User: This site on a bacterial hemerythrin-like domain-containing protein mixes nonpolar side chains with histidines, arginines and glutamates. How can a binder cover the greasy surface without stranding those polar groups?

The target is: MLRDPSLIPLSHQHHNGLALCVLTQRALQGAASVETIAQQARRIVDRYEIELTNHFALEEELLFPAAAAAGLEGLVAELTADHRRLEESVEALRSQPSREGIESFTALLRGHIRREESELFEEVQRRLPREVLDGLGRTFEQRAVKVCL

The starting minibinder is: NEEEEEELAREKFKEFVEAVKNGEYYYYDFLDEIAKNKVGFELLTEHFEELAENSSEGSKEFIDALVFLEEAKEFKKENYQ

Modelled complex:
């Protein structure tokens, strides 16, 4: 099923997150230098500060409360916990870059995005009234940070 | 039957490629439905491998191809192992 236009701004951010994962993993293929590992950790931290903080805020302030009110409290709680784990992972990379930390971050982010797209967004599109989705979409369009790749 | 499953996978693959081309971000249901079938998985990987080979490194097309290849491989690992 196609993504509802109201959620496209968030799905665009998800795609950029997946691109971050794959480009970072590609840069670390084989024997990566300490310098390359540090560079990729900085890339993750920078993208987190610019786009992921905005993405998490829009979800936690707007989308997640609406989803919880529509009966998705359990899923919302798990996805919110993922946000905290992702934030902790980024802080660890900020202070101590490592291959293991990068691989842990990318695995967590990829799995989190998959759950949001295949579970949360699917249920939100099915459960939320049209006018609620439209209101969310107007706010997402105005507030979602758009990063050029 | 197997022939019907392959034909459905080819149809789903065609829809997925068109959706990506049009910038539509409903990838996961299509990707999972295609990647469940061996023919569908082969179609995905062959298409995006070819796209990556024929695109400039760093281009949108190249990056998109890498994203979809990796997501298909991760799906296969989670569901076929």
């Amino acid at each position: 099923m196609l993504r509802d236009p109201s959620l496209i701004p968030l799905s665009h951010q998800h795609h950029n997150g997946l691109a971050l994962c794959v480009l970072t993993q590609r840069a670390l293929q084989g024997a990566a230098s300490v310098e390359t590992i540090a560079q990729q950790a900085r890339r993750i931290v920078d993208r987190y500060e610019i786009e992921l903080t905005n993405h998490f805020a829009l979800e936690e302030e707007l989308l997640f409360p609406a989803a919880a009110a529509a009966g998705l409290e359990g899923l919302v709680a798990e996805l919110t916990a993922d946000h905290r784990r992702l934030e902790e992972s980024v802080e660890a990379l900020r202070s101590q870059p490592s291959r293991e930390g990068i691989e842990s971050f990318t695995a967590l982010l990829r799995g989190h995005i998959r759950r949001e797209e295949s579970e949360l967004f699917e249920e939100v599109q099915r459960r939320l009234p049209r006018e609620v989705l439209d209101g969310l979409g107007r706010t997402f369009e105005q507030r979602a940070v758009k990063v050029c790749l | 039957n197997e022939e019907e499953e392959e034909e459905l996978a080819r149809e789903k693959f065609k829809e997925f490629v068109e959706a990506v081309k049009n910038g539509e971000y409903y990838y996961y249901d299509f990707l999972d439905e295609i990647a469940k079938n061996k023919v569908g998985f082969e179609l995905l990987t062959e298409h995006f491998e070819e796209l990556a080979e024929n695109s400039s490194e760093g281009s949108k097309e190249f990056i998109d191809a890498l994203v979809f290849l990796e997501e298909a491989k991760e799906f296969k690992k989670e569901n076929y192992q």

Model: The structures and binding effects here are computed, presumably reasonable guesses rather than measurements. Initially, the binder's helix 4 lies along target H15 through R26, helix 2 meets target R114 and E117, and a loop reaches toward the target's N-terminus. Each candidate is compared with the baseline, the leading design so far.

User: Do Y28L and F62W together leave the binder's affinity intact?

Model: Predicted affinity actually increases, making this the baseline. In helix 2, L28 keeps target R114 and trades I113 and E117 for nonpolar L18. In helix 4, the larger W62 ring adds target L23 to R26. Either substitution could be responsible.

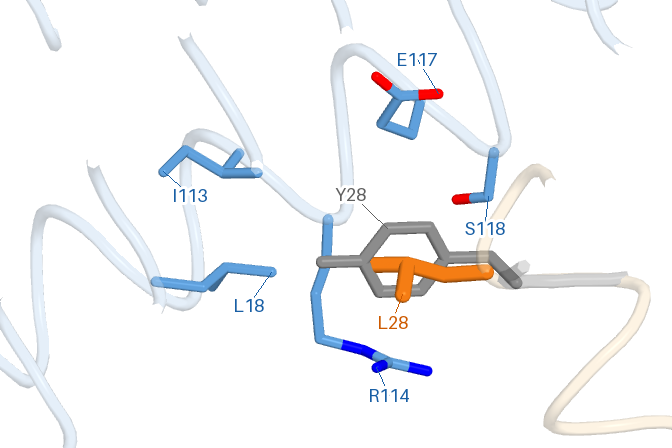
Y28L near target L18, I113, R114, E117 and S118, with the old side chain gray, the new orange and target residues blue. The close-ups each come from a single predicted structure, whose polar contacts are dashed; some don't hold up in repeat predictions, and the text doesn't count them.

User: Determine whether Y26I retains, exceeds or falls short of the baseline's binding.

Model: It roughly retains it in the prediction, so the baseline stays. The loop tyrosine only grazes target E117, while isoleucine meets S11, H12, H15 and E117. Losses elsewhere, including binder F68 against target H15, may offset that.

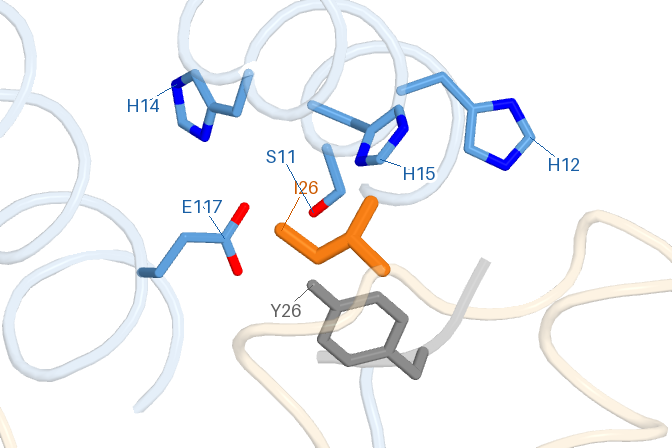
Y26I near target S11, H12, H14, H15 and E117, with the old binder overlaid on the new pose.

User: Tell me whether L28M gains or loses affinity.

Model: It loses predicted affinity. Leucine rests against target L18 and R114, whereas flexible methionine finds no lasting partner, and binder D32 loses its salt bridge to R114. Leucine's compact branching probably fits better.

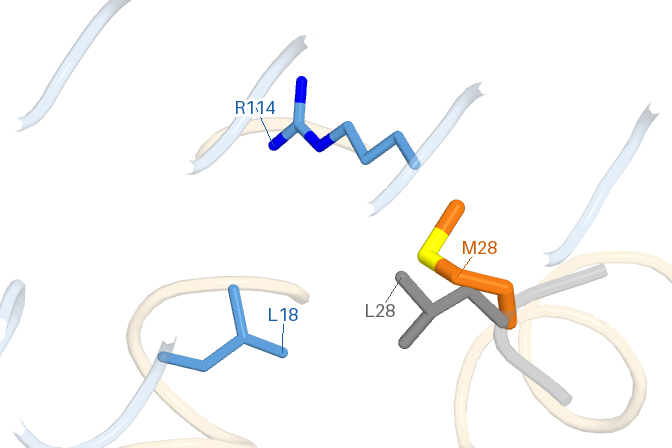
L28M near target L18 and R114.

User: Does V67N leave affinity intact?

Model: No, predicted affinity drops sharply. Valine in helix 4 nestles against target H15, L18 and A19; with asparagine, the binder has no reliable placement. A polar amide probably sheds water here without finding compensating hydrogen bonds.

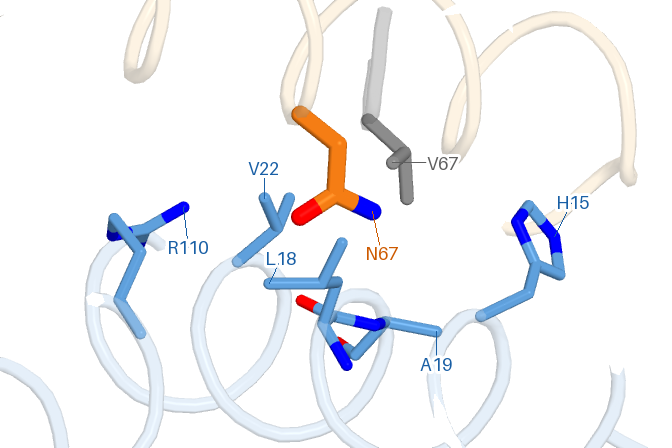
V67N near target H15, L18, A19, V22 and R110.

User: Does A19E on the binder retain, exceed or fall short of baseline binding?

Model: Its predicted binding falls short. Neither residue at this helix 1 position steadily touches the target. The salt bridge from binder D32 to target R114 disappears, but the contacts don't explain why.

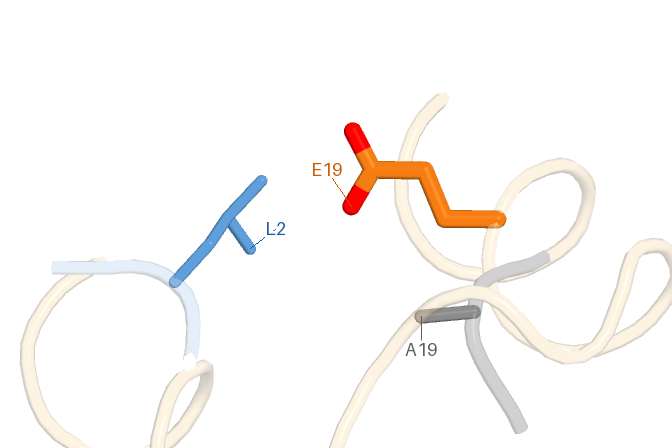
Binder A19E with target L2.

User: Does E74D gain or lose affinity?

Model: It is predicted to lose affinity. Glutamate in helix 4 lies against target R110, and the shorter aspartate forms a salt bridge with it. However, binder D29 and F68 lose target S118 and H15, which may outweigh the new charge pair.

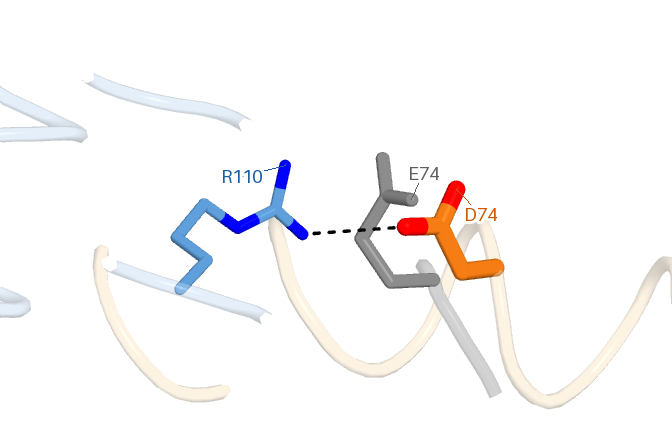
E74D beside target R110.

User: Is affinity intact with E24A and F68R?

Model: No, computed affinity drops. In the loop, A24 brushes target L2, where glutamate had no steady contact. In helix 4, F68 lies against target H15, which arginine scarcely reaches. Losing the ring may matter, though its effect isn't isolated.

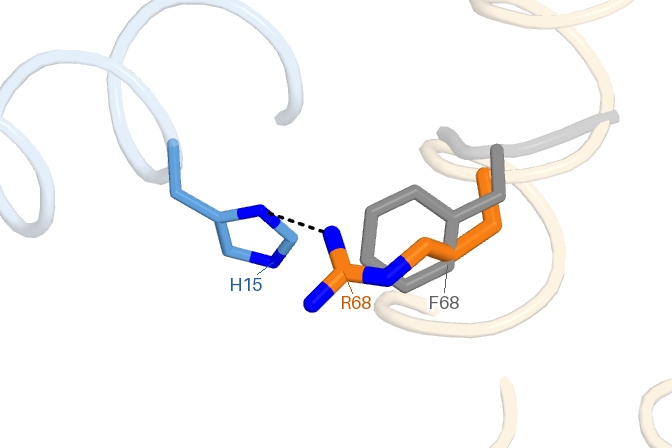
F68R beside target H15.

User: Determine how Y25N with I63W compares with the baseline.

Model: It falls far short in predicted binding. Y25 covers target H12 and H15; asparagine hydrogen-bonds to H12 and touches I8 but leaves H15. In helix 4, W63 adds target A19 to L23 and L149, while binder W62 loses L23 and R26. Lost aromatic coverage or crowding could be responsible.

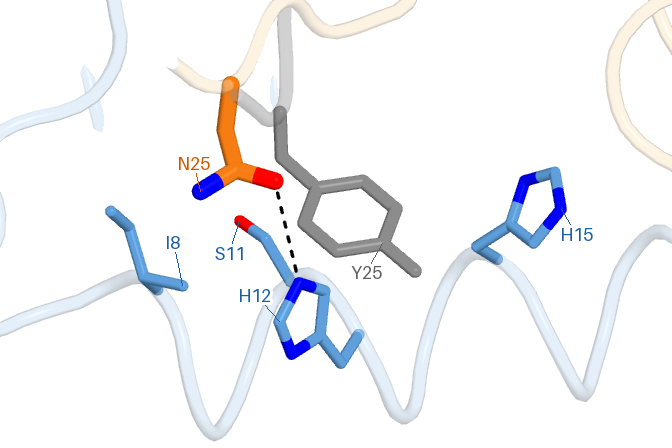
Y25N near target I8, S11, H12 and H15.

User: Tell me whether Y27G gains or loses affinity.

Model: It gains predicted affinity and becomes the baseline. This loop tyrosine has no steady target contact, but glycine forms a backbone hydrogen bond with target M1. Binder Y25 also pairs with the backbone of target R3, and Y26 meets M1. Glycine's flexibility probably lets the loop settle alongside the target's N-terminus.

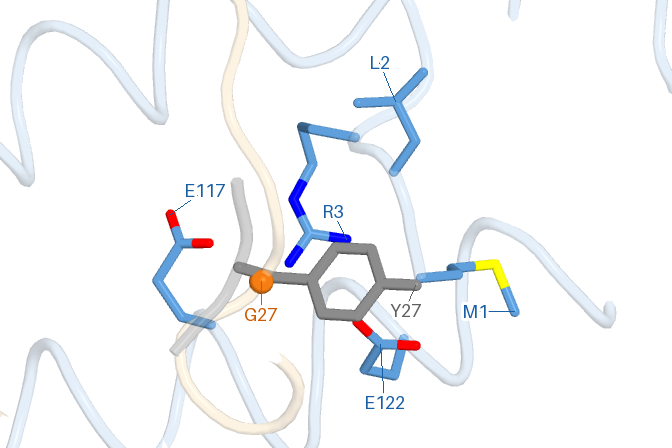
Y27G near target M1, L2, R3, E117 and E122.

User: Do Y26W and G27I leave affinity intact?

Model: No, modelled affinity drops. W26 shifts from target M1 and L2 to R3 and S11, I27 has no lasting contact, and the backbone bonds to M1 and R3 vanish. This fits a need for glycine, although tryptophan may contribute.

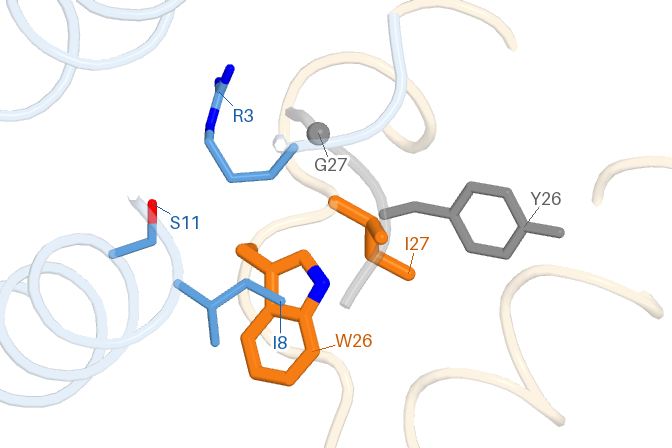
Y26W and G27I near target R3, I8 and S11, with the old binder overlaid on the new pose.

User: Does W62D with E74W retain, exceed or fall short of baseline binding?

Model: It falls short in the prediction. Aspartate gives up tryptophan's contacts with target L23 and R26. W74 adds target R114 to R110, but binder E78 loses its salt bridge to R110. Uncovering nonpolar L23 could be costly, as could removing an acid near the arginines.

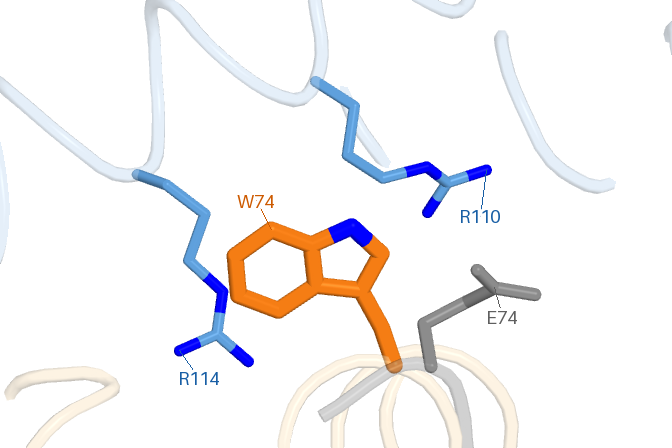
E74W near target R110 and R114.

User: Is affinity gained or lost with Y25M and L66Q?

Model: The predicted loss is large. Methionine only skims target L2 and I8, giving up tyrosine's backbone bond to R3 and coverage of S11, H12 and H15. In helix 4, polar Q66 hardly reaches target V22, against which leucine sits. Both losses plausibly contribute.

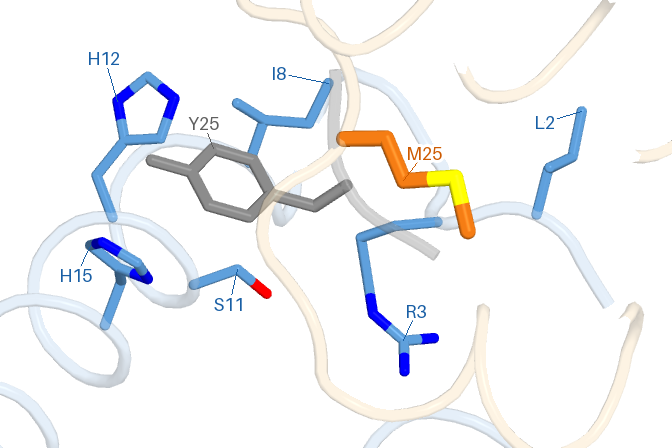
Y25M near target L2, R3, I8, S11, H12 and H15.

User: Do Y25V and I63F leave affinity intact?

Model: No, expected affinity drops. Valine keeps the backbone bond to target R3 but loses I8, S11, H12 and H15, probably for lack of reach. F63 adds target L23 to L149, while binder W62 loses target R26. The substitutions' effects can't be separated.

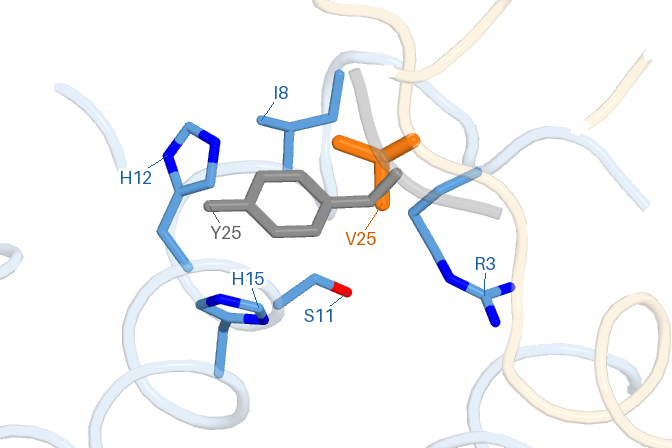
Y25V near target R3, I8, S11, H12 and H15.

User: Determine whether F30Y with F68Y retains, exceeds or falls short of baseline binding.

Model: It exceeds it in the prediction and becomes the baseline. Each substitution adds a hydroxyl, yet position 30 in helix 2 still lacks steady target contact, and position 68 still rests on target H15. New hydrogen bonds join binder Y25 to target H12 and the backbone of binder D29 to target S118, suggesting an indirect benefit from either substitution or both.

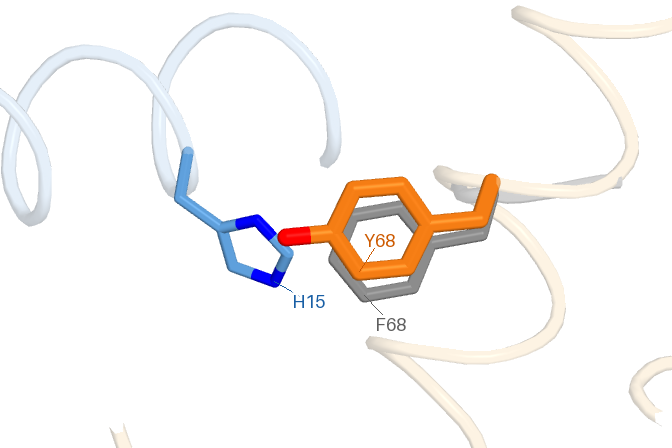
F68Y beside target H15.

User: Tell me whether Y26L gains or loses affinity.

Model: It loses computed affinity. Leucine keeps target L2 but not M1, and binder Y25 loses target I8 and its hydrogen bond to H12. Isoleucine was tolerated before G27 arrived, so the ring may matter specifically in this loop arrangement.

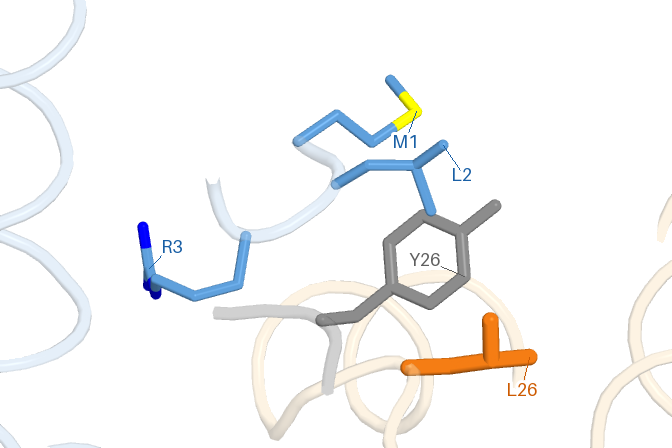
Y26L near target M1, L2 and R3.

User: Is affinity intact with E71L and E78S?

Model: No, predicted affinity drops. In helix 4, L71 keeps target L18 but forfeits salt bridges to R110 and R114, while S78 loses the bridge to R110. Binder D32 also releases R114. The arginines probably need acidic partners, though neither substitution is tested alone.

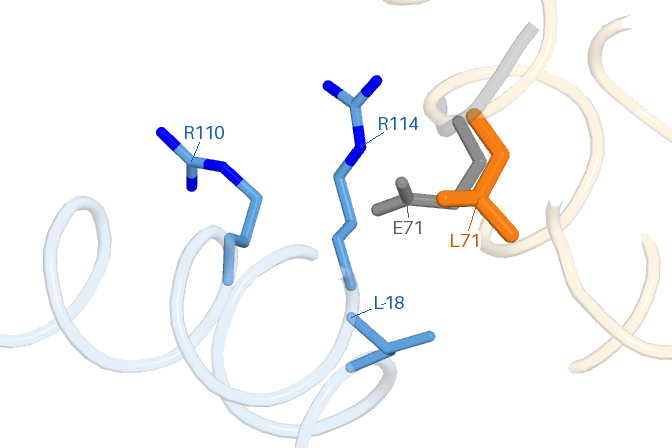
E71L near target L18, R110 and R114.

User: Does Y25F with D29Y retain, exceed or fall short of baseline binding?

Model: Its modelled binding falls short. Phenylalanine preserves tyrosine's packing and backbone bond but lacks the hydroxyl, and the hydrogen bond to target H12 goes. In helix 2, Y29 keeps target S118 and E122 while removing a negative charge near E122. Any relief of repulsion apparently fails to compensate.

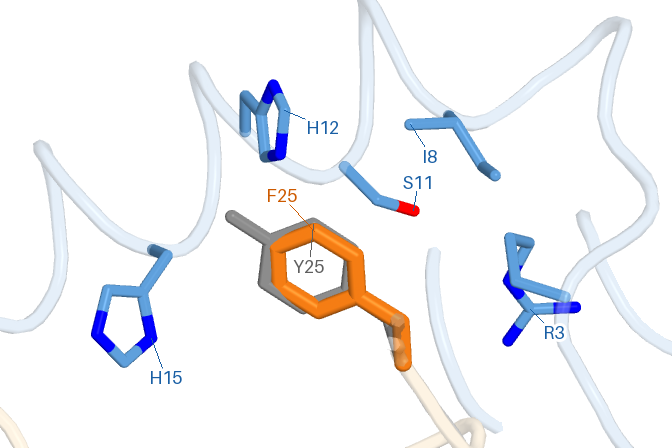
Y25F near target R3, I8, S11, H12 and H15.

User: Do G23Q and D29S gain or lose affinity?

Model: They lose predicted affinity. Loop position 23 has no steady target contact either way. Serine only brushes target M1, S118 and E122, losing the backbone bond to S118. That loss, or a stiffer loop without glycine, could explain the result.

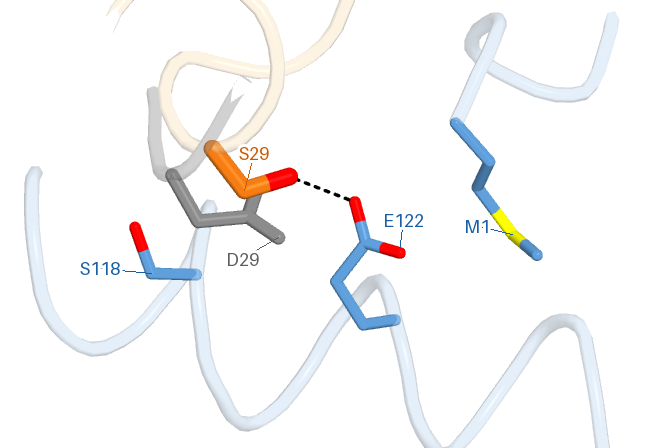
D29S near target M1, S118 and E122.

User: Which design leads overall, and what does this target want?

Model: The leader carries Y27G, Y28L, F30Y, W at position 62 from F62W, and F68Y. It is predicted to bind far better than the start, with a confidently modelled interface.

Its sequence is: NEEEEEELAREKFKEFVEAVKNGEYYGLDYLDEIAKNKVGFELLTEHFEELAENSSEGSKEWIDALVYLEEAKEFKKENYQ

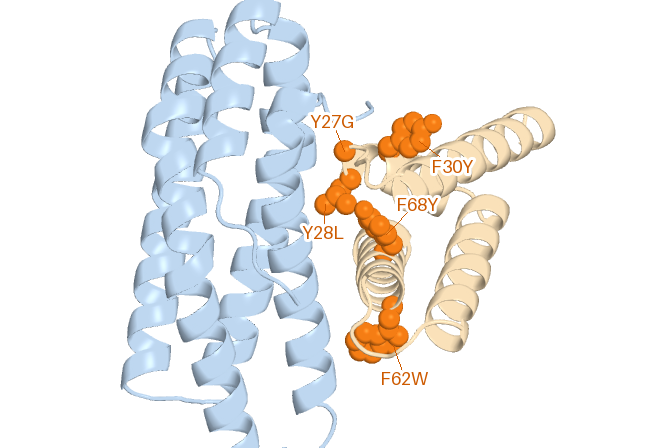
The final complex, with the target pale blue, the binder pale orange and side chains that differ from the start as orange spheres.

The predictions favor a binder loop that pairs with the target's N-terminal backbone: glycine at 27, tyrosine at 26 against target M1 and L2, and tyrosine at 25 covering target I8 through H15 and hydrogen-bonding to H12.

Along helix 4, they favor nonpolar side chains, most clearly V67 against target H15, L18 and A19. Paired substitutions also suggest keeping binder W62 on target L23, L66 on V22, and an aromatic ring at 68 on H15. Binder D32, E71, E74 and E78 supply acids around target R110 and R114, while helix 2 does best with leucine at 28 and aspartate at 29.

The predictions discourage polar groups on the nonpolar patch, methionine at 28, aspartate at 74 and glutamate at binder position 19. Less certainly, they discourage replacing Y25, enlarging I63 or removing the acids that pair with the target's arginines.